Researcher: The target is flavin reductase.

Target sequence: MTTHGPVLPMWSCGGCGGPWPCATRRHELRAEFAGTPVSLALYMGSYLVWAAEDLTWVPAGLLHRRFLGWVR

Starting nanobody, numbered sequentially: QVQLQESGGGLVQAGDSLRLSCTTSGSSLRYAEYGWFRQAPGEEREFGASIDILGRTDYADSVKGRFTISRDNAKNTVYLQMNSLKAEDTAVYYCAASAGLARYNEDDYDYWGQGTQVTVSS

Predicted starting complex, target first:
């Protein structure tokens, strides 16, 4: 189990227990994609599509903010 | 429950090709990031190839140009096409998966298969 990876199908963080992506994973992803915000948006967009398969009751706007709202 | 199962290993001659498959049970890892690692007798497990959720790939220098990782998300399967095999490629090959950042570092992979033996004779 990764320290701050998502726990499926509920998409909580395995490390901190809150909604994934947690603050720690967001920091790690910003570092990985430093200088390439469009690439980070595409990466997180792919995770949004995946999460939407599990979180079918969550409105799309809320999922969008959760997965992409912290990406500049 | 997530399980990974490798297949396609065996005994081949140097210069031959072989394709390994890794099938994931359970749809929860359909879009995961995957890696192939290998371990020769008496050596530490080493990175071979990885593929992320966008389909971006990375390869160890020792296999670059000869091995190709690919994925078929509809079949929950990841492949390793191994061309121009050498005796040095003899190893147990492991498939690994992560639902997050994972590339060449085996510690970032949460799910592992049991391995499949590839033996390359000269």
């Amino acid at each position: 189990m990764t320290t701050h990876g998502p726990v499926l199908p509920m998409w909580s963080c395995g490390g901190c227990g809150g909604p994934w992506p947690c603050a720690t994973r967001r920091h790690e992803l910003r570092a990985e994609f430093a200088g390439t915000p469009v690439s980070l948006a595409l990466y997180m967009g792919s995770y949004l599509v995946w999460a939407a398969e599990d979180l079918t009751w969550v409105p799309a706007g809320l999922l969008h903010r959760r997965f992409l709202g912290w990406v500049r | 429950q997530v399980q990974l199962q490798e297949s396609g290993g065996g005994l081949v001659q140097a210069g031959d090709s072989l394709r390994l498959s890794c099938t994931t049970s359970g749809s929860s890892l359909r879009y995961a990031e995957y890696g192939w690692f290998r371990q020769a007798p008496g050596e530490e497990r080493e990175f071979g190839a990885s593929i992320d959720i966008l389909g971006r790939t990375d390869y160890a220098d020792s296999v670059k140009g000869r091995f190709t990782i690919s994925r078929d998300n509809a079949k929950n399967t990841v492949y390793l096409q191994m061309n121009s095999l050498k005796a040095e490629d003899t190893a147990v090959y492991y498939c690994a998966a992560s639902a997050g950042l994972a590339r060449y570092n085996e510690d970032d992979y949460d799910y592992w298969g049991q391995g499949t033996q590839v033996t390359v004779s000269s």

Modeller: All structures and binding effects here are computational predictions, with no measurements behind them.

Researcher: What does Y31R+A99I do to the nanobody?

Modeller: The predicted effect is positive, and this becomes the current lead. In CDR1, Arg31 keeps the tyrosine's contact with target Trp50 and turns its hydrogen bond to target Glu53 into a salt bridge. In CDR3, Ala99 meets target Pro6, while the larger Ile99 also reaches Leu8 and Trp50. Either charge pairing or added hydrophobic contact could be responsible.

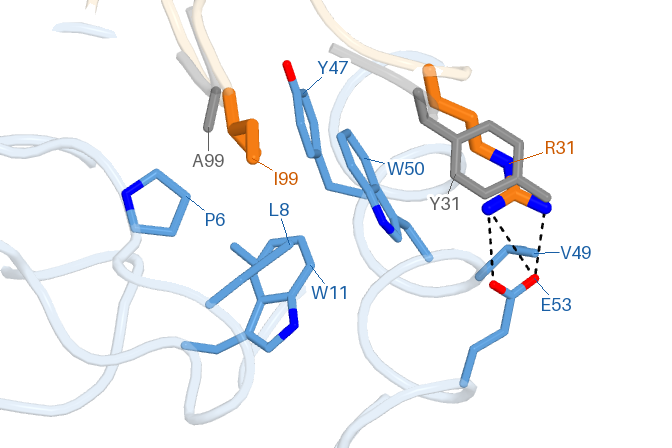
Y31R and A99I near target Pro6, Leu8, Trp50 and Glu53, with old side chains gray, new ones orange and target residues blue. In every panel, a dashed line is a polar contact in that particular model; the description keeps to bonds found in a majority of the models.

Researcher: And L54F+R56Y, in CDR2?

Modeller: A large predicted loss. The lead's Leu54 rests against target Leu42 and Tyr43, and its Arg56 against Phe33. The mutant cannot be placed reliably, so crowding by the new rings is only a guess.

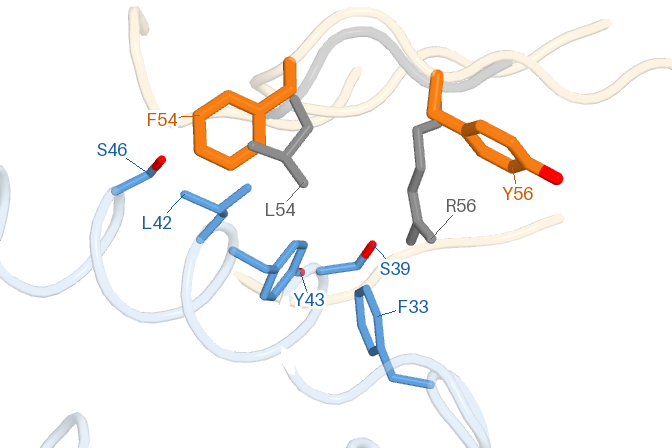
L54F and R56Y overlaid on the earlier pose, near target Phe33, Leu42 and Tyr43.

Researcher: What about R56G+L101P?

Modeller: It is predicted to be very damaging, with no dependable binding position. Glycine removes the side chain meeting target Phe33. In CDR3, Leu101 touches target Leu29 and Glu32 and makes a backbone hydrogen bond to Tyr43; proline restricts that backbone and lacks an amide hydrogen. Either could matter.

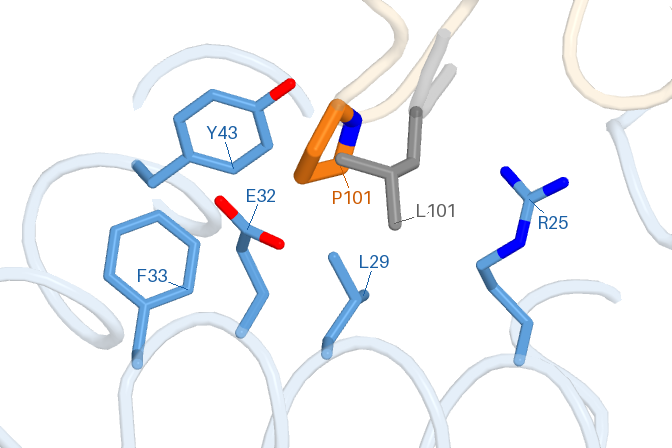
L101P near target Leu29, Glu32 and Tyr43.

Researcher: How does R31M+R103K fare?

Modeller: The predicted effect is strongly negative. The lead's Arg31 and CDR3 Arg103 pair with target Glu53 and Glu32, respectively. Methionine gives up the charge, while lysine keeps it on a shorter side chain, but the pose is too uncertain to show what survives.

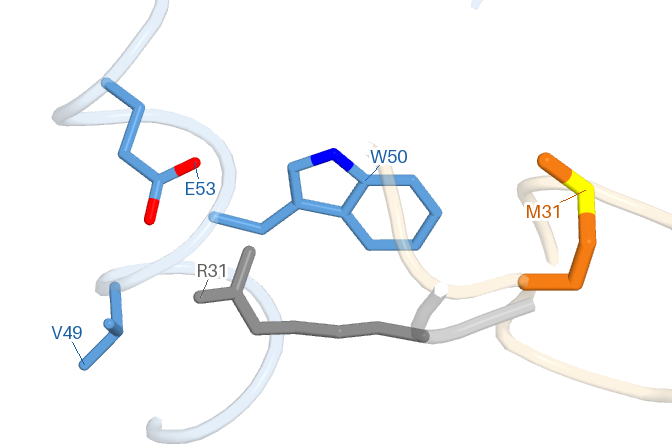
R31M overlaid on the earlier pose, near target Trp50 and Glu53.

Researcher: What happens with R56L+I99E?

Modeller: A large loss is predicted, without a settled pose. Leucine replaces the arginine beside target Phe33, and glutamate replaces the isoleucine among target Pro6, Leu8 and Trp50. A charge on that nonpolar patch is plausibly costly, though it isn't tested alone.

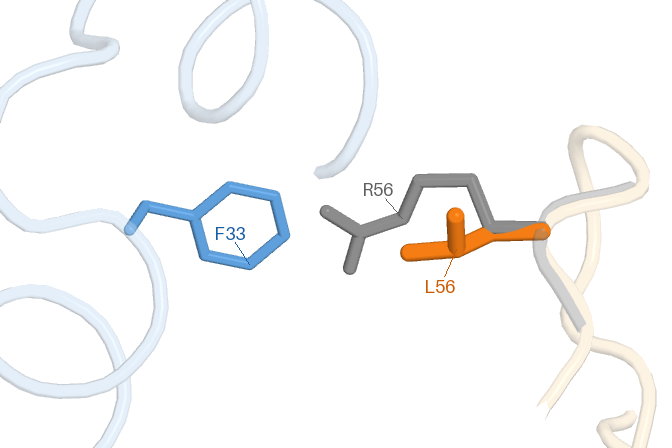
R56L overlaid on the earlier pose, near target Phe33.

Researcher: And L54T+G100F?

Modeller: That is predicted to be damaging, and its placement is unresolved. Threonine offers less hydrophobic surface to target Leu42 and Tyr43. Phenylalanine adds bulk in CDR3, where the lead's Gly100 backbone hydrogen-bonds to target Tyr47.

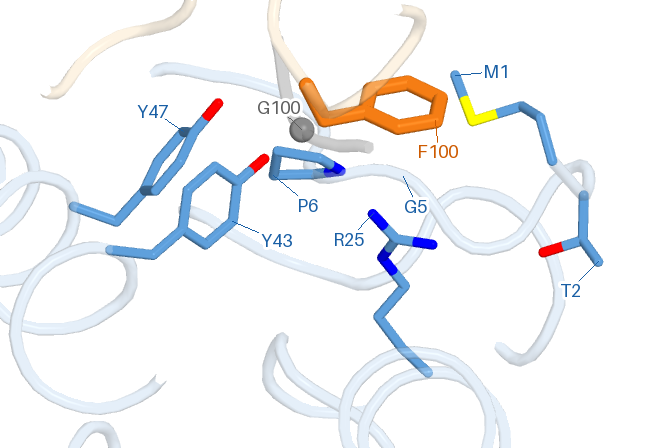
G100F near target Pro6, Arg25 and Tyr47.

Researcher: What does D52Y+R103S give?

Modeller: A large predicted loss, again with no trustworthy pose. Asp52 in CDR2, which only grazes target Tyr43, becomes much bulkier, and Ser103 cannot reproduce arginine's salt bridge to target Glu32. Their effects can't be separated.

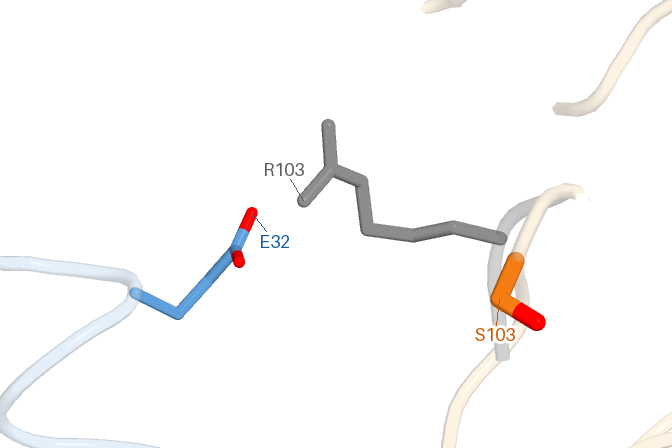
R103S overlaid on the earlier pose, near target Glu32.

Researcher: How about L54I+A102P?

Modeller: The predicted gain is large, making this the current lead. Ile54 retains leucine's contacts with target Leu42 and Tyr43 and adds Ser39. In CDR3, Ala102 has no consistent partner, whereas Pro102 lies against target Arg25, which also gains a hydrogen bond to the Gly100 backbone. Proline may steady the loop. The gain comes despite Leu101 leaving target Leu29 and Arg103 losing its salt bridge.

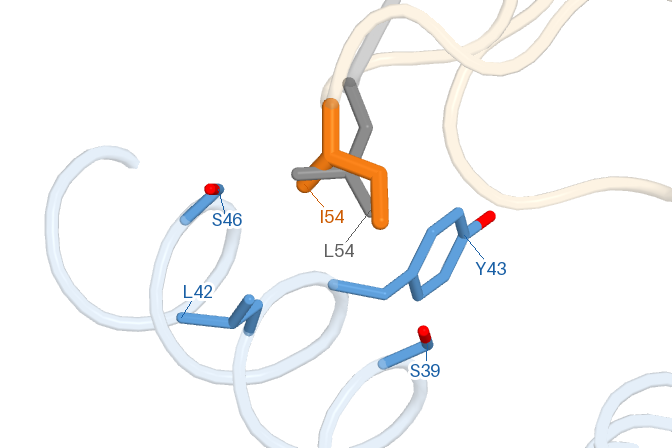
L54I near target Ser39, Leu42 and Tyr43.

Researcher: What if two starting residues return, with R31Y+I54L?

Modeller: The predicted effect is strongly negative. Tyr31 still meets target Trp50 but forfeits the Glu53 salt bridge, Leu54 loses target Ser39, and the binder's Ile53 loses Trp50. This supports Arg31 and Ile54 together without ranking them.

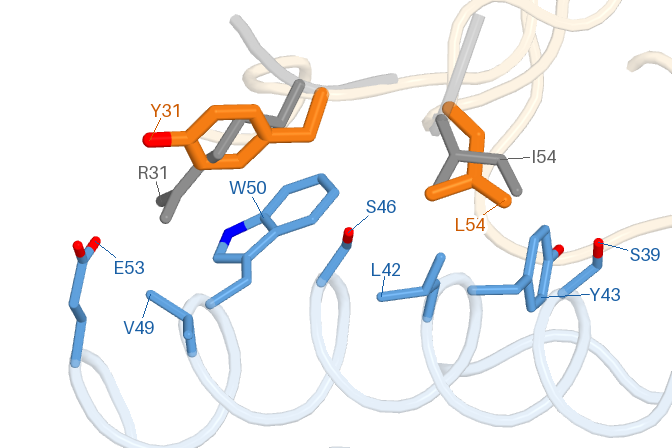
R31Y and I54L near target Ser39, Leu42, Trp50 and Glu53.

Researcher: And I53M alone?

Modeller: It is predicted to be very damaging. Ile53 in CDR2 sits against target Tyr43, Ser46, Tyr47 and Trp50, and methionine keeps all but Tyr43. Although Arg103 regains its salt bridge, this helical surface appears to prefer a compact, branched side chain to a flexible one.

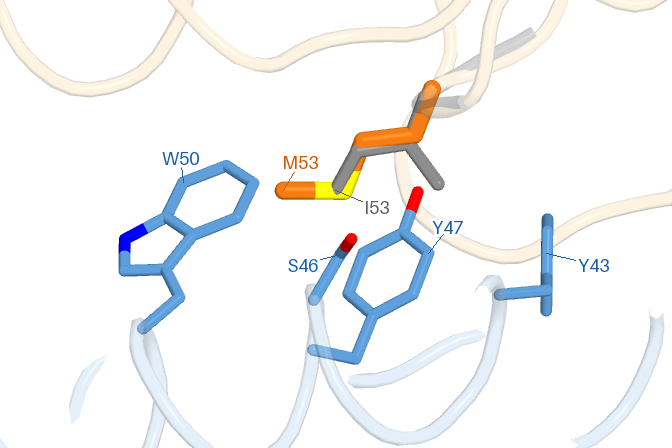
I53M near target Tyr43, Ser46, Tyr47 and Trp50.

Researcher: What does A32G do in CDR1?

Modeller: It is predicted to be advantageous and joins the current lead. Ala32 brushes target Trp50, Gly32 brushes both Tyr47 and Trp50, and the binder's Glu33 loses its hydrogen bond and packing with target Tyr43. These contacts don't explain the gain; backbone freedom might.

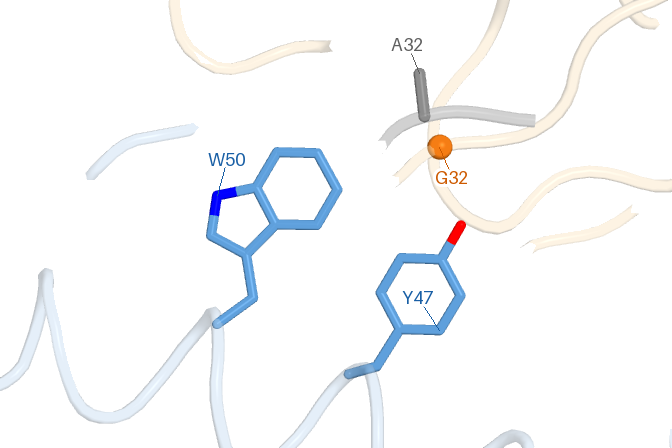
A32G near target Tyr47 and Trp50.

Researcher: And L29R+L101G?

Modeller: A predicted gain, so the current lead takes both. In CDR1, Leu29 only skims target Trp50, and Arg29 finds no regular partner. Gly101 trades leucine's contacts with target Thr3, His4 and Gly5 for a backbone hydrogen bond to Arg25. Meanwhile, the binder's Arg103 forms a salt bridge and Tyr104 a hydrogen bond with target Glu32. That suggests a better-seated CDR3, though neither substitution is isolated.

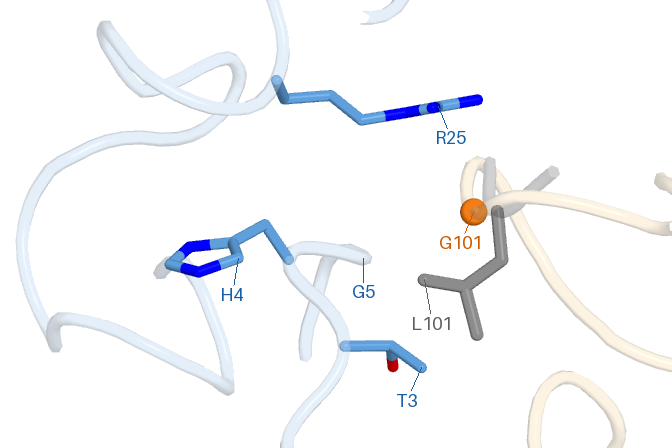
L101G near target Thr3, His4, Gly5 and Arg25.

Researcher: What comes of G100Q?

Modeller: A large predicted loss. The lead's Gly100 backbone hydrogen-bonds to target Arg25 and Tyr47, while Gln100 instead touches and hydrogen-bonds to target Gly5. Neighbouring Gly101 and Pro102 lose Arg25 too, and Ile99 exchanges packing against Tyr47 for a backbone bond. A side chain here seems to displace the loop.

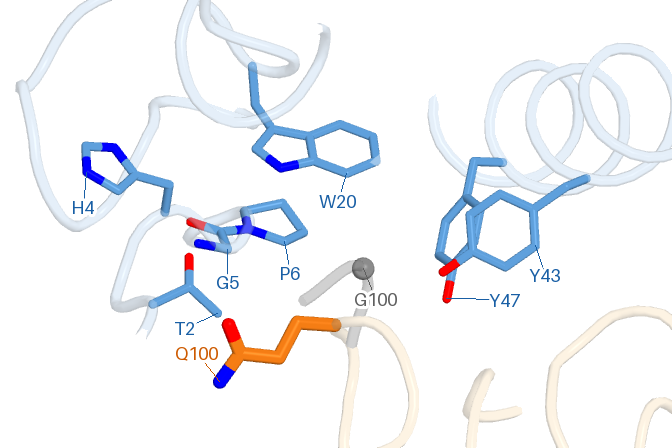
G100Q near target Gly5, Pro6 and Tyr47.

Researcher: How does D52W+R56H compare?

Modeller: The predicted effect is strongly negative. Trp52 removes aspartate's like-charge approach to target Glu32, but swaps contact with target Tyr43 for Phe33, which Ile54 now also meets. Arg56, by now salt-bridged to Glu32, becomes a histidine that only grazes target Phe33 and Ser39. Relieving the repulsion apparently doesn't make up for what is lost.

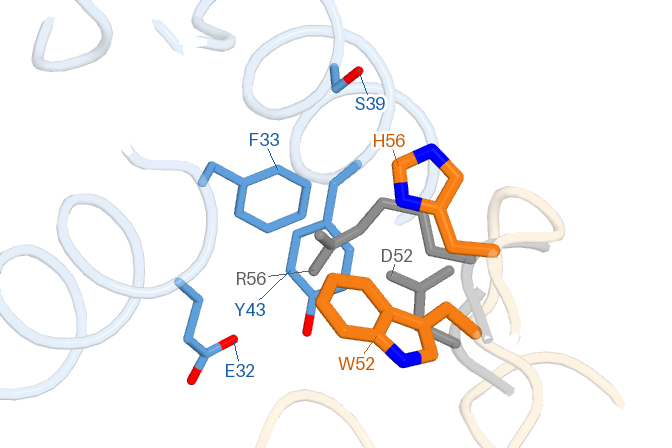
D52W and R56H near target Glu32, Phe33, Ser39 and Tyr43.

Researcher: And G100P?

Modeller: It is predicted to be very damaging. Pro100 nestles against target Pro6, Trp20 and Tyr47, and Glu33 recovers target Tyr43. However, both of glycine's backbone hydrogen bonds disappear, Ile99 leaves Tyr47, and Gly101 and Pro102 leave target Arg25. As with glutamine, new contacts seem a poor exchange for the loop's fit.

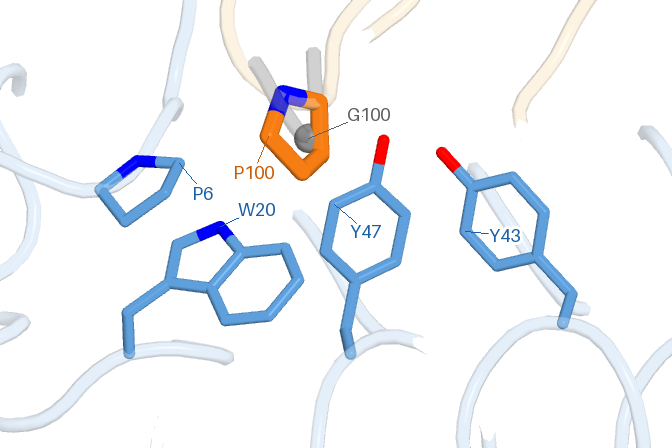
G100P near target Pro6, Trp20 and Tyr47.

Researcher: What about G32L+Y104S?

Modeller: A large loss is predicted. Leu32 lacks even glycine's light contact with target Tyr47 and Trp50, and Ser104 loses tyrosine's hydrogen bond and packing with target Glu32. Arg56 also loses Glu32, although the binder's Glu33 regains target Tyr43. The thinner network around Glu32 is one possible cause.

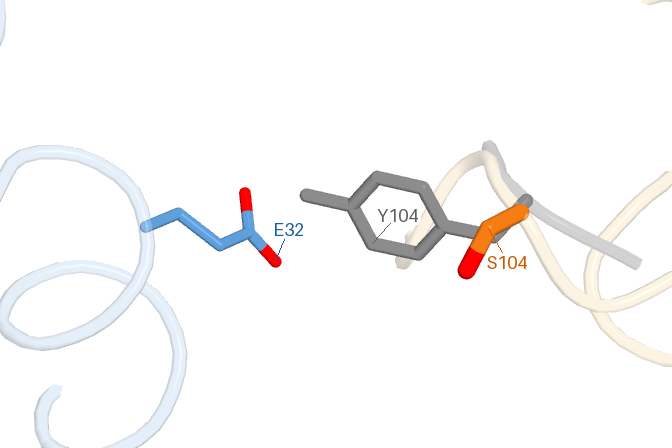
Y104S near target Glu32.

Researcher: And E33Q+R56Y?

Modeller: The predicted effect is strongly negative, with no reliable pose. The lead's Glu33 hydrogen-bonds to and lies against target Tyr47, and neutral glutamine is generally a weaker acceptor. Tyr56 lacks the charge to pair with target Glu32. Either may contribute.

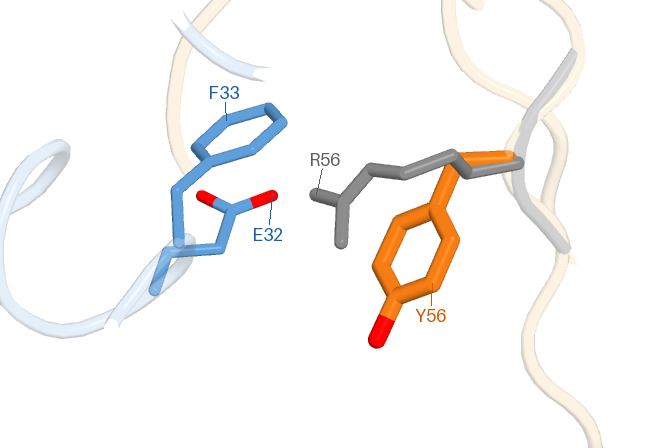
R56Y overlaid on the earlier pose, near target Glu32 and Phe33.

Researcher: What does P102A do?

Modeller: It brings a predicted loss. Pro102 sits against target Arg25, which alanine hardly reaches. This isolates a contribution from proline, probably through contact, loop stiffness or both.

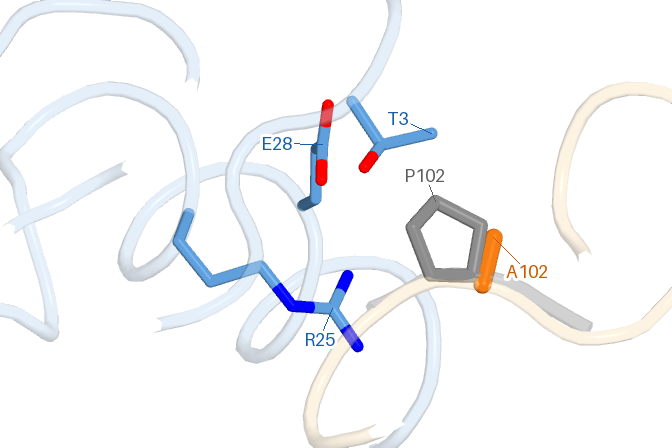
P102A near target Thr3, Arg25 and Glu28.

Researcher: Which design is best overall, and what does this target want?

Modeller: The best carries L29R+Y31R+A32G+L54I+A99I+L101G+A102P, a large predicted gain over the start, with a confidently modelled interface.

Final sequence: QVQLQESGGGLVQAGDSLRLSCTTSGSSRRRGEYGWFRQAPGEEREFGASIDIIGRTDYADSVKGRFTISRDNAKNTVYLQMNSLKAEDTAVYYCAASIGGPRYNEDDYDYWGQGTQVTVSS

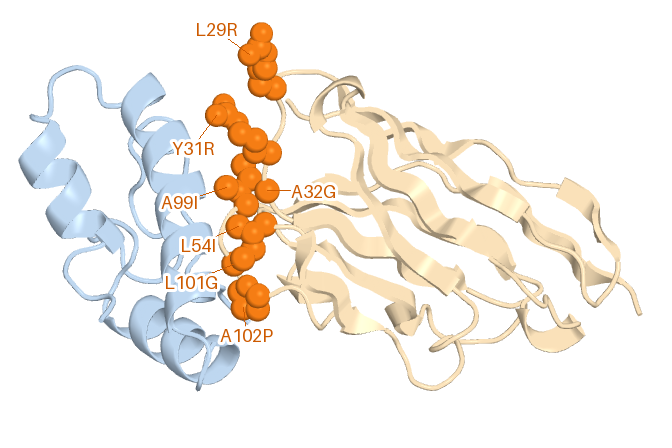
The final complex, with the target pale blue, the binder pale orange and side chains differing from the start as orange spheres.

The predictions favor branched hydrophobic side chains: Ile53 and Ile54 along the target's Ser39 to Tyr47 helical surface, and Ile99 against target Pro6, Leu8, Tyr47 and Trp50. They also favor polar partners, with Arg31 for target Glu53, Glu33 for target Tyr47, and Arg56, Arg103 and Tyr104 around target Glu32. Much of this support comes from paired substitutions, and is firmest for Ile53.

They favor glycine at binder position 32, and a Gly100, Gly101, Pro102 stretch that lies close to target Arg25. They disfavor any tested side chain at 100, methionine at 53 and alanine at 102. Every mutant replacing Arg56 also fares much worse in the predictions, though always alongside another substitution.